# Designing a minibinder for a CLASP N-terminal domain-containing protein

The target, from Suillineae and possibly one domain of the full protein: MVAGIRSLSRPINHAMNSERSRLSGSAIELVNALLAGLGSSFEPLVSLFMPTLLGLCGRTNKVFTSRAKACILAVIENTQLPSILPYLADSLTQKSAFLRLVAAEGVLACLNCFNPPDIEKDTRARLIEDVIKLTARDASADVRRAGKMIFEAYKALLPDRVERLVPKDSTHDIHC

The starting binder, 79 residues long: MKRRDDDDDDDFFFSSFNPPFLKKLIRALEKILDVLEDDDDDDDDDDDEFDEQFILVFRYLRRLLRAFKRKLKRRERRR

Predicted complex (target, then binder):
Amino acid sequence: MVAGIRSLSRPINHAMNSERSRLSGSAIELVNALLAGLGSSFEPLVSLFMPTLLGLCGRTNKVFTSRAKACILAVIENTQLPSILPYLADSLTQKSAFLRLVAAEGVLACLNCFNPPDIEKDTRARLIEDVIKLTARDASADVRRAGKMIFEAYKALLPDRVERLVPKDSTHDIHC
Amino acid sequence: MKRRDDDDDDDFFFSSFNPPFLKKLIRALEKILDVLEDDDDDDDDDDDEFDEQFILVFRYLRRLLRAFKRKLKRRERRR
């Protein structure tokens, strides 16, 4: 079932990466349709398509970046899979400010869509805390603004961890 | 006798693809194939060599999904 779709990942990823806008867009539409039909069963496909979608957000042509962004957000919202978080966090070190913004908005979407137990795991909470620190120092004002929203959402979910993250000092090293 | 009961495991995979989602999948494949098979003066495209292998995969998937869509239509018409 999903194994058969897994064998399609190379053709689909190659089509998404095409410089031909119609081909890339049609391949993204195929991924969107798979997502809509599979829902949370899309999980085994996340590792196959997420790197390509994030890479497209680093392009200069807005046609590619806007389609890829919409697909990434749809994956987050329709699957609620914590395994997406490492891909988003890894994108925050990339050169493209738009890609970093999509990654930050993606983390925020995860916090708004995921069940609290899926976030409370220490490895995931630490990852989100690293995202907060990284976005606070970002050169892009939009990424810093998204980082503030991530912090507020995280504080609402895990207030005890926030107390350890920013103990009360009015320090200048932490943007918040 | 082919007992197609409700909730059998052997049809569950495609049963998560209701007809609207199948239509979207087929449409996206048709658009992909439209681009790949629309040879307008692009013989020097360096991607065409991969495209032949991938075109066959997309054609096969399109055929598979169309056949499944016909199966679903037959099940709906059994009245």

The site is mostly helical. The binder's first helix and the loop after it meet target Met1, Ile5, Gly37 and Leu38. Its second helix runs along the target from Arg22 to Gly37, and its third lies against Leu8 through His14.

All structures and outcomes here are in silico predictions from a model, with nothing measured. Each design changes binder residues and is compared with the working design, the best so far.

## Asp45 to Lys

What does lysine in place of Asp45 do?

Result: The change is predicted to be harmless but no help, and is not kept. Neither side chain holds a lasting contact with the target from this loop, which probably explains why reversing the charge matters so little.

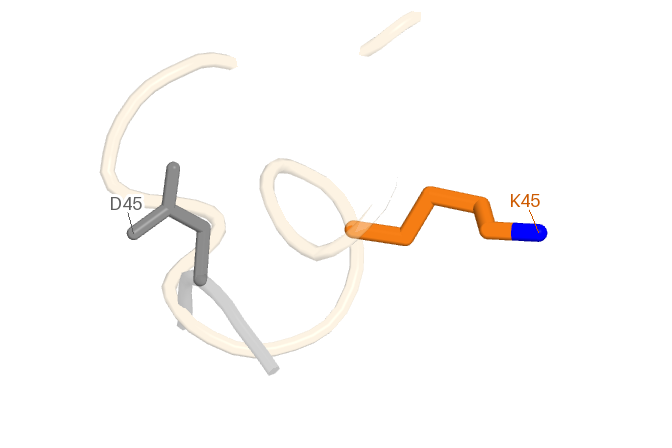
Lysine in place of Asp45, with the old binder laid onto the new pose and no target residue near enough to draw; close-ups show old side chains gray, new ones orange and target residues blue. Here and below, any dashes link polar atoms that lie close in one sampled model; the text follows the consensus of the predictions, so the two can differ.

## Phe12 to Met, Phe21 to Thr, Lys31 to His, Asp42 to Gln

How does the binder fare with methionine in place of Phe12, threonine in place of Phe21, histidine in place of Lys31 and glutamine in place of Asp42?

Result: It comes out far behind in the prediction. Thr21 keeps target Gly37 but loses Ala36. His31 reduces a salt bridge with target Glu29 to a hydrogen bond, and Gln42 gives up the bridge to target Arg20. Position 12 still only grazes the target, while binder Phe54 leaves target Arg10. Lost packing and lost charge pairs may both contribute.

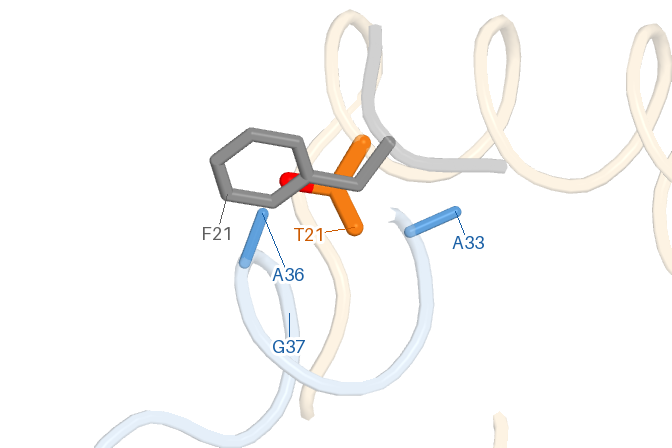
Threonine in place of Phe21, beside target Ala33, Ala36 and Gly37.

## Phe12 to Tyr, Leu25 to Val, Asp45 to Gln, Phe58 to Tyr

What about tyrosine in place of both Phe12 and Phe58, valine in place of Leu25 and glutamine in place of Asp45?

Result: The set is predicted to be harmful. The binder shifts, and the shorter Val25 meets target Leu30 and Ala33 but no longer Leu34. Tyr58 loses phenylalanine's packing against target Pro11 and Ile12, while Tyr12 and Gln45 make no stable contact. A new salt bridge from binder Asp38 to target Arg22 apparently cannot offset the lost nonpolar packing.

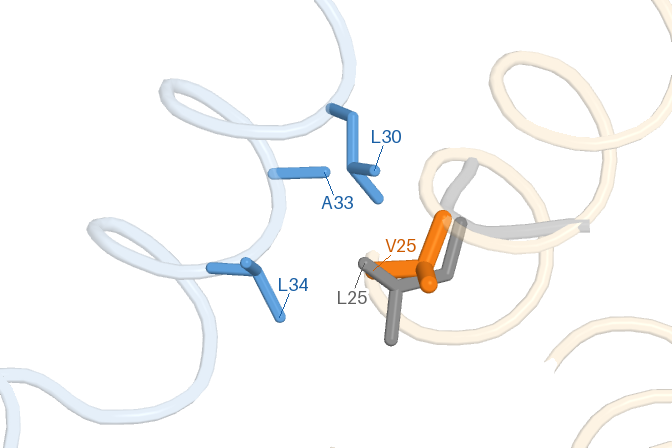
Valine in place of Leu25, beside target Leu30, Ala33 and Leu34.

## Phe58 to His

What happens with histidine in place of Phe58?

Result: The change is predicted to be very harmful, and the model cannot place the binder reliably. Phenylalanine lies against target Pro11 and Ile12. A smaller, polar ring probably suits that greasy surface poorly.

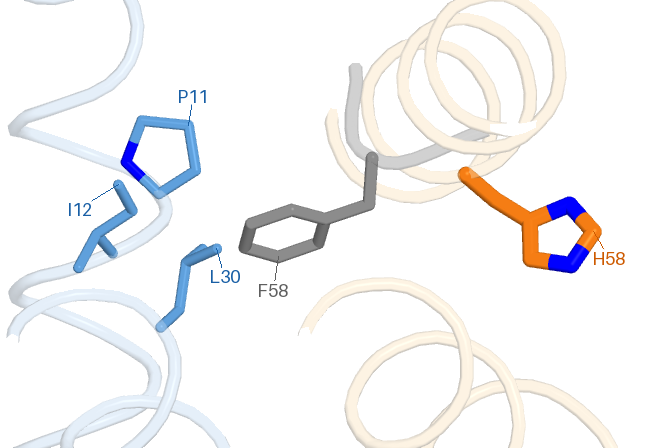
Histidine in place of Phe58, laid onto the earlier pose near target Pro11, Ile12 and Leu30.

## Phe12 to Tyr, Phe21 to Ile, Ile32 to Arg, Asp47 to Met

What follows from tyrosine in place of Phe12, isoleucine in place of Phe21, arginine in place of Ile32 and methionine in place of Asp47?

Result: This design falls far behind in the prediction, with its placement uncertain. Ile32 sits among target Leu23, Ser26, Ala27 and Leu30, a mostly nonpolar spot where a long, charged arginine is likely to fit badly. Losing the ring at 21 may also count. Positions 12 and 47 have little or no contact to lose.

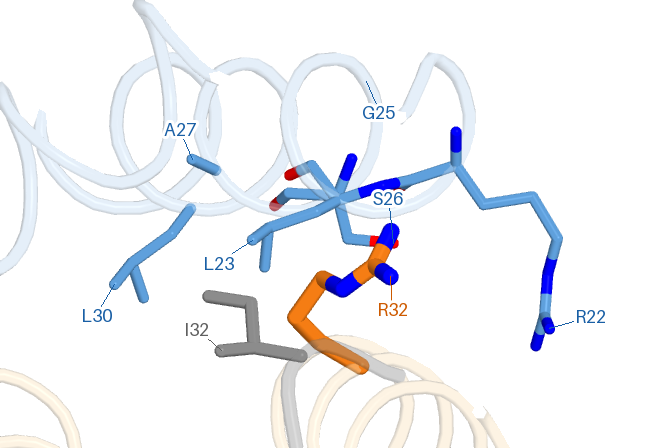
Arginine in place of Ile32, laid onto the earlier pose near target Leu23, Ser26, Ala27 and Leu30.

## Phe17 to Lys

How does lysine in place of Phe17 turn out?

Result: It is predicted to be harmful. The loop's phenylalanine covers target Gly37 and Leu38, whereas lysine settles on nothing, and binder Phe13 also loses target Ile5. The ring seems to help hold this end of the interface down.

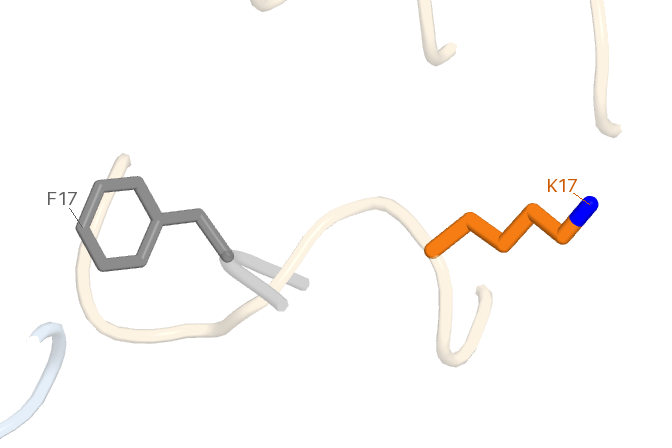
Lysine in place of Phe17, with the old binder laid onto the new pose and no target residue near enough to draw.

## Phe17 to Asp, Leu25 to Gln, Leu29 to Gln, Ile32 to Val

What is the effect of aspartate in place of Phe17, glutamine in place of both Leu25 and Leu29, and valine in place of Ile32?

Result: The design comes out far behind in the prediction and finds no dependable position. The original residues cover a nonpolar strip including target Leu30, Ala33, Leu34 and Leu38. Making most of them polar and shortening the other probably leaves too little to bury against it.

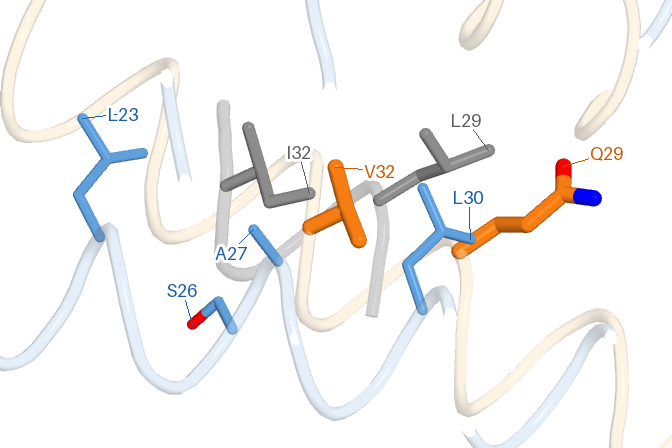
Valine in place of Ile32 and glutamine in place of Leu29, laid onto the earlier pose near target Leu23, Ser26, Ala27 and Leu30.

## Phe13 to Tyr, Ser16 to Lys, Ile32 to Pro, Phe54 to Trp

What comes of tyrosine in place of Phe13, lysine in place of Ser16, proline in place of Ile32 and tryptophan in place of Phe54?

Result: Together they are predicted to be very harmful, leaving the binding arrangement unresolved. Proline is a plausible cause, since it lacks the backbone hydrogen that a helix needs and replaces a well-packed isoleucine. Tryptophan also adds bulk near target Pro11 and His14, so blame cannot be assigned.

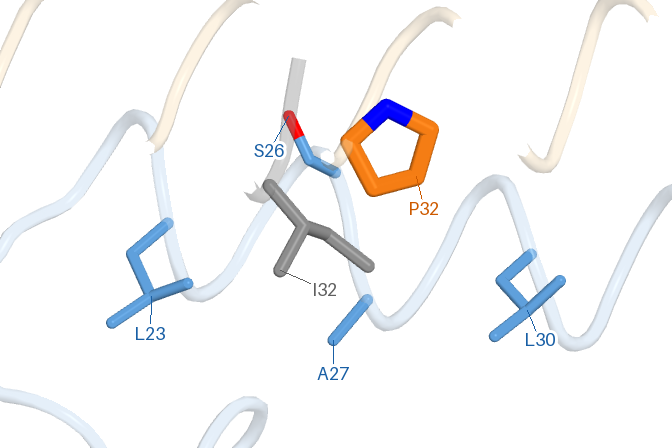
Proline in place of Ile32, with target Leu23, Ser26, Ala27 and Leu30.

## Leu25 to Trp

What does tryptophan in place of Leu25 do?

Result: It puts the design far behind in the prediction, with no trustworthy placement. Leucine rests against target Ala33 and Leu34. Tryptophan is also hydrophobic, but its rigid double ring is probably too large for the space.

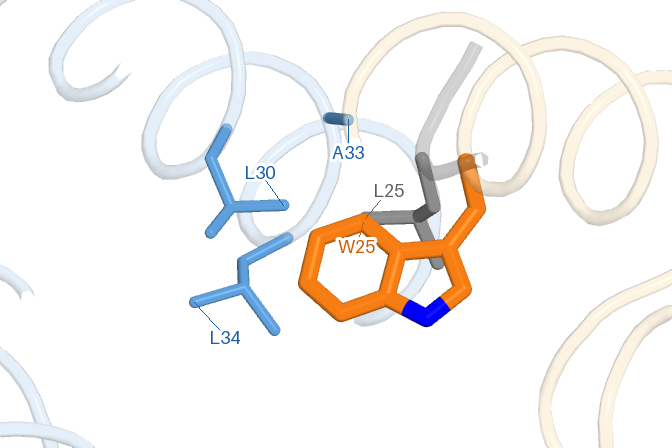
Tryptophan in place of Leu25, with target Leu30, Ala33 and Leu34.

## Val57 to Glu

How does glutamate in place of Val57 fare?

Result: The change is predicted to be harmful. Glutamate keeps valine's contact with target Pro11 and also reaches Leu8, so lost contact is not the explanation. Holding a negative charge against nonpolar neighbours may cost more than the added packing returns.

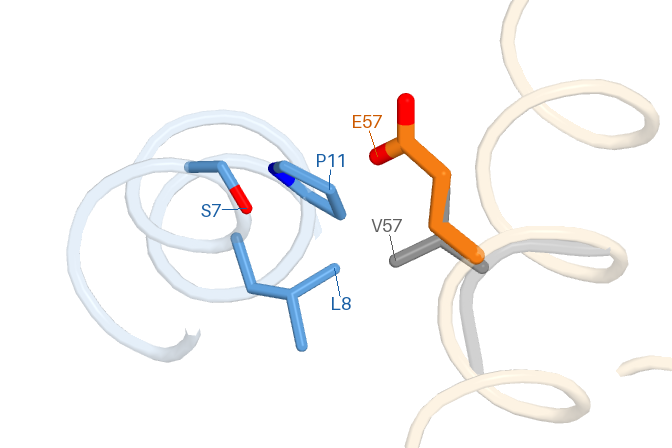
Glutamate in place of Val57, beside target Ser7, Leu8 and Pro11.

## Phe13 to Leu, Ala28 to Glu, Ile32 to Val, Phe50 to Ala

What about leucine in place of Phe13, glutamate in place of Ala28, valine in place of Ile32 and alanine in place of Phe50?

Result: This design lands far behind in the prediction, and the model is unsure where it sits. Ala28 lies against target Glu29 and Leu30, where glutamate could bring crowding and charge repulsion. The other changes all shrink side chains that touch the target. The working design is still the starting one.

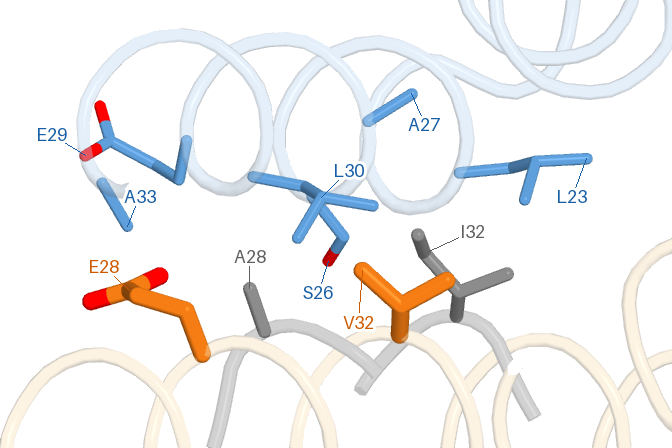
Valine in place of Ile32 and glutamate in place of Ala28, with target Leu23, Ser26, Glu29 and Leu30.

## Asp9 to Glu, Asp34 to Ala, Val57 to Thr, Tyr60 to Glu

What happens with glutamate in place of both Asp9 and Tyr60, alanine in place of Asp34 and threonine in place of Val57?

Result: The design comes out ahead in the prediction and becomes the working design, with all these changes carried forward. Where tyrosine had no lasting contact, Glu60 forms a salt bridge with target Arg10 and rests against Pro11. Thr57, uncharged and valine-sized, keeps target Pro11 and adds His14. Glu9 only brushes target Ala3 and Gly4, and Ala34 stays clear.

The binder also shifts: its Phe21 trades target Ala36 for Leu34 and Leu38, and its Lys24 reaches target Ala33. The new charge pair and the reseated ring are plausible gains, but no change is tested alone.

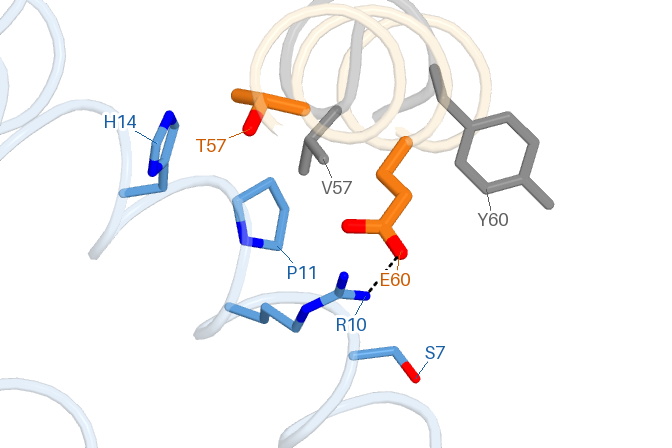
Threonine in place of Val57 and glutamate in place of Tyr60, with the old binder laid onto the new pose near target Ser7, Arg10, Pro11 and His14.

## Leu25 to Ile

What is the effect of isoleucine in place of Leu25?

Result: It is predicted to be very harmful and is dropped. Isoleucine still touches target Ala33 and Leu34, but binder Phe21 slips from target Leu34 and Leu38 back to Ala36, and binder Lys24 loses target Ala33. Branching next to the backbone may alter how the helix sits. With the tryptophan result, this suggests that shape matters here as well as hydrophobicity.

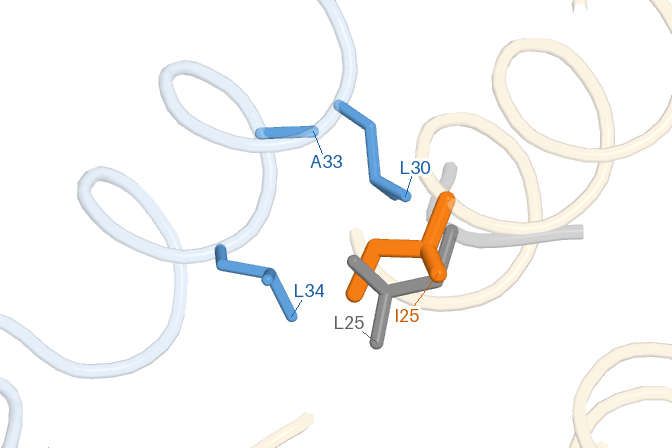
Isoleucine in place of Leu25, beside target Leu30, Ala33 and Leu34.

## Phe21 to Lys

What follows from lysine in place of Phe21?

Result: The design comes out far behind in the prediction. Lysine retains target Gly37 but loses Leu34 and Leu38, and a new hydrogen bond from binder Ser16 to the backbone of target Gly37 does not rescue it. A flexible, charged chain presumably cannot cover those leucines as a broad ring does.

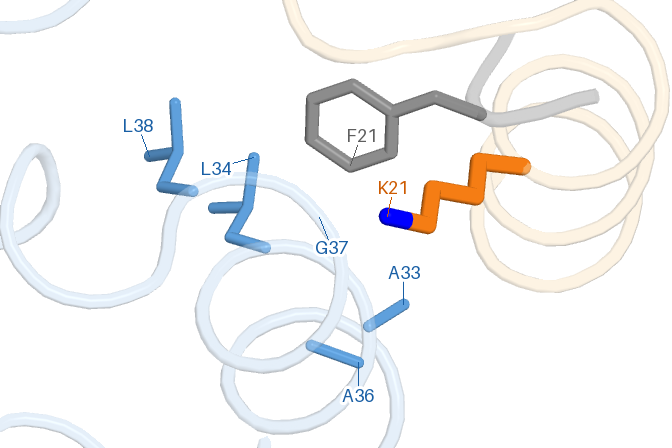
Lysine in place of Phe21, beside target Leu34, Gly37 and Leu38.

## Phe54 to Met

How does methionine in place of Phe54 turn out?

Result: It is predicted to be helpful and joins the working design. Since the binder shifted, Phe54 only skims target His14, Arg20 and Leu23. Methionine packs properly against His14 and Leu23, probably because its flexible chain fits where a rigid ring cannot. The gain comes despite binder Lys24 losing target Ala33.

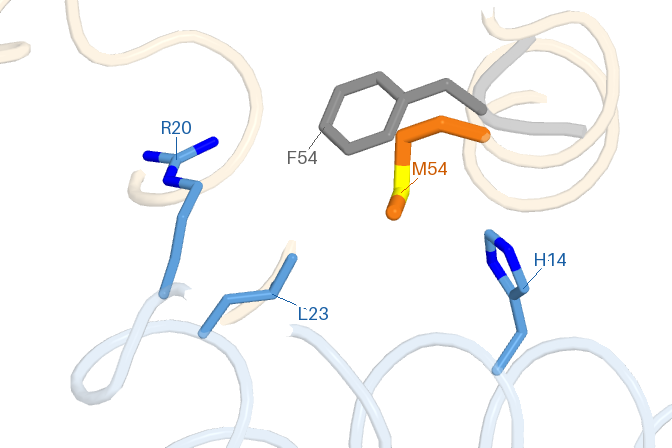
Methionine in place of Phe54, beside target His14, Arg20 and Leu23.

## Asp39 to Glu

What does glutamate in place of Asp39 do?

Result: The prediction is essentially level, so aspartate stays. Aspartate has no regular partner in the target, and the longer glutamate only grazes target Arg20 from its loop, forming no salt bridge.

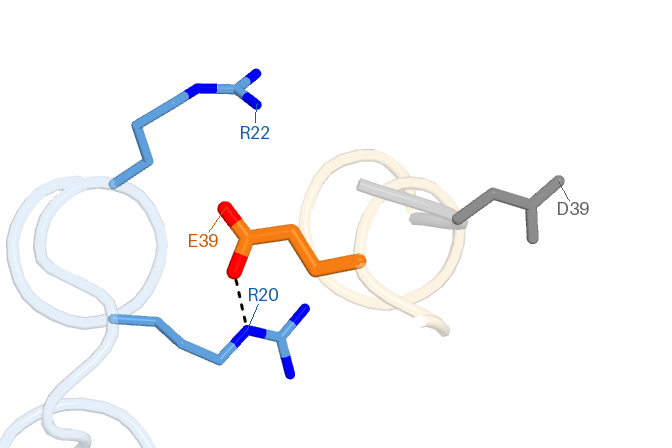
Glutamate in place of Asp39, with the old binder laid onto the new pose near target Arg20 and Arg22.

## Lys31 to Arg, Asp51 to Ser, Gln53 to Leu, Leu64 to Ile

What comes of arginine in place of Lys31, serine in place of Asp51, leucine in place of Gln53 and isoleucine in place of Leu64?

Result: The set is predicted to be very harmful. Arg31 keeps the salt bridge to target Glu29 but not lysine's packing, and position 51 remains out of contact. Leu53 cannot make glutamine's hydrogen bond to target Arg10, and Ile64 loses target Leu8. As the binder shifts, its Met54 leaves target Leu23 and its Thr57 stops hydrogen bonding to target His14. Despite some new packing, disruption along the third helix seems the likeliest cause.

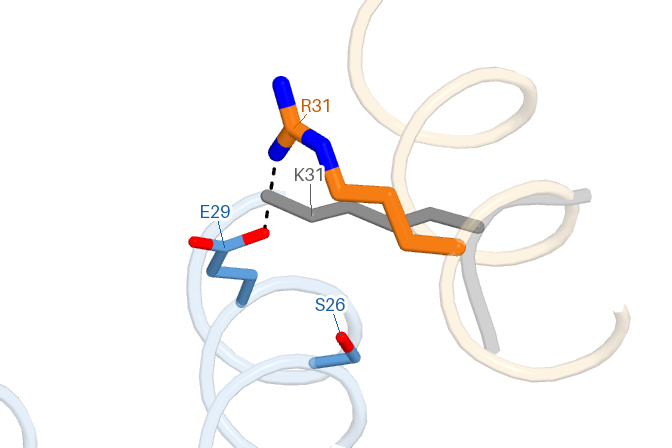
Arginine in place of Lys31, beside target Ser26 and Glu29.

## Phe13 to Tyr

How does tyrosine in place of Phe13 fare?

Result: It is predicted to be harmless, without a gain, and phenylalanine stays. The ring exchanges target Met1 and Leu38 for Ile5, apparently an even trade.

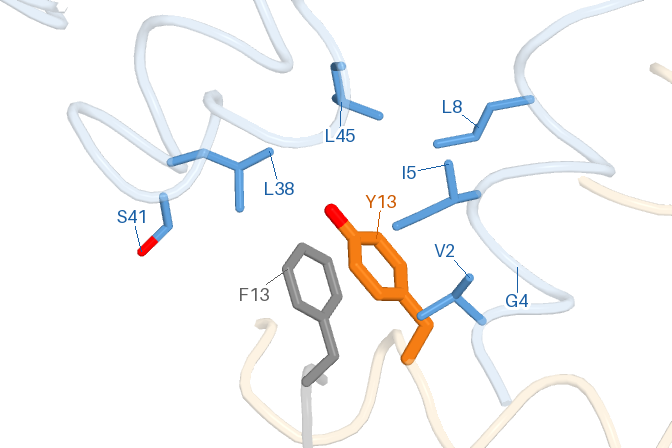
Tyrosine in place of Phe13, with target Ile5, Leu8, Leu38 and Ser41 among the residues drawn.

## The final design

The best design overall carries Glu9, Ala34, Met54, Thr57 and Glu60: MKRRDDDDEDDFFFSSFNPPFLKKLIRALEKILAVLEDDDDDDDDDDDEFDEQMILTFRELRRLLRAFKRKLKRRERRR

It comes out far ahead of the start in the prediction, and its interface is modelled with confidence.

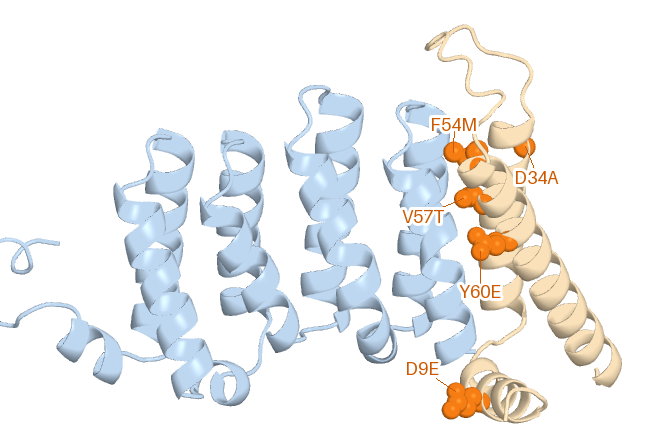
The final complex, with the target pale blue, the binder pale orange and the changed side chains as orange spheres.

## What does this target want from a binder?

The predictions favor nonpolar side chains of the right shape along the target's leucine-rich strip. That means binder Phe17 against Leu38, binder Phe21 over Leu34, Gly37 and Leu38, and leucine specifically at binder position 25. Binder Ile32, against target Ser26, Ala27 and Leu30, also looks important, though it is only ever changed alongside other residues. Position 13 accepts phenylalanine or tyrosine.

On the binder's third helix, they favor flexible Met54 against target His14 and Leu23. The best design also surrounds target Arg10 with polar partners, hydrogen bonds from Gln53 and Thr57 and a salt bridge from Glu60, while binder Lys31 pairs with target Glu29.

They disfavor charge at binder positions 17, 21 and 57, tryptophan or isoleucine at 25 and, at least in the starting pose, histidine at 58. The loop changes at 39 and 45, which form no firm contact, offer no predicted gain.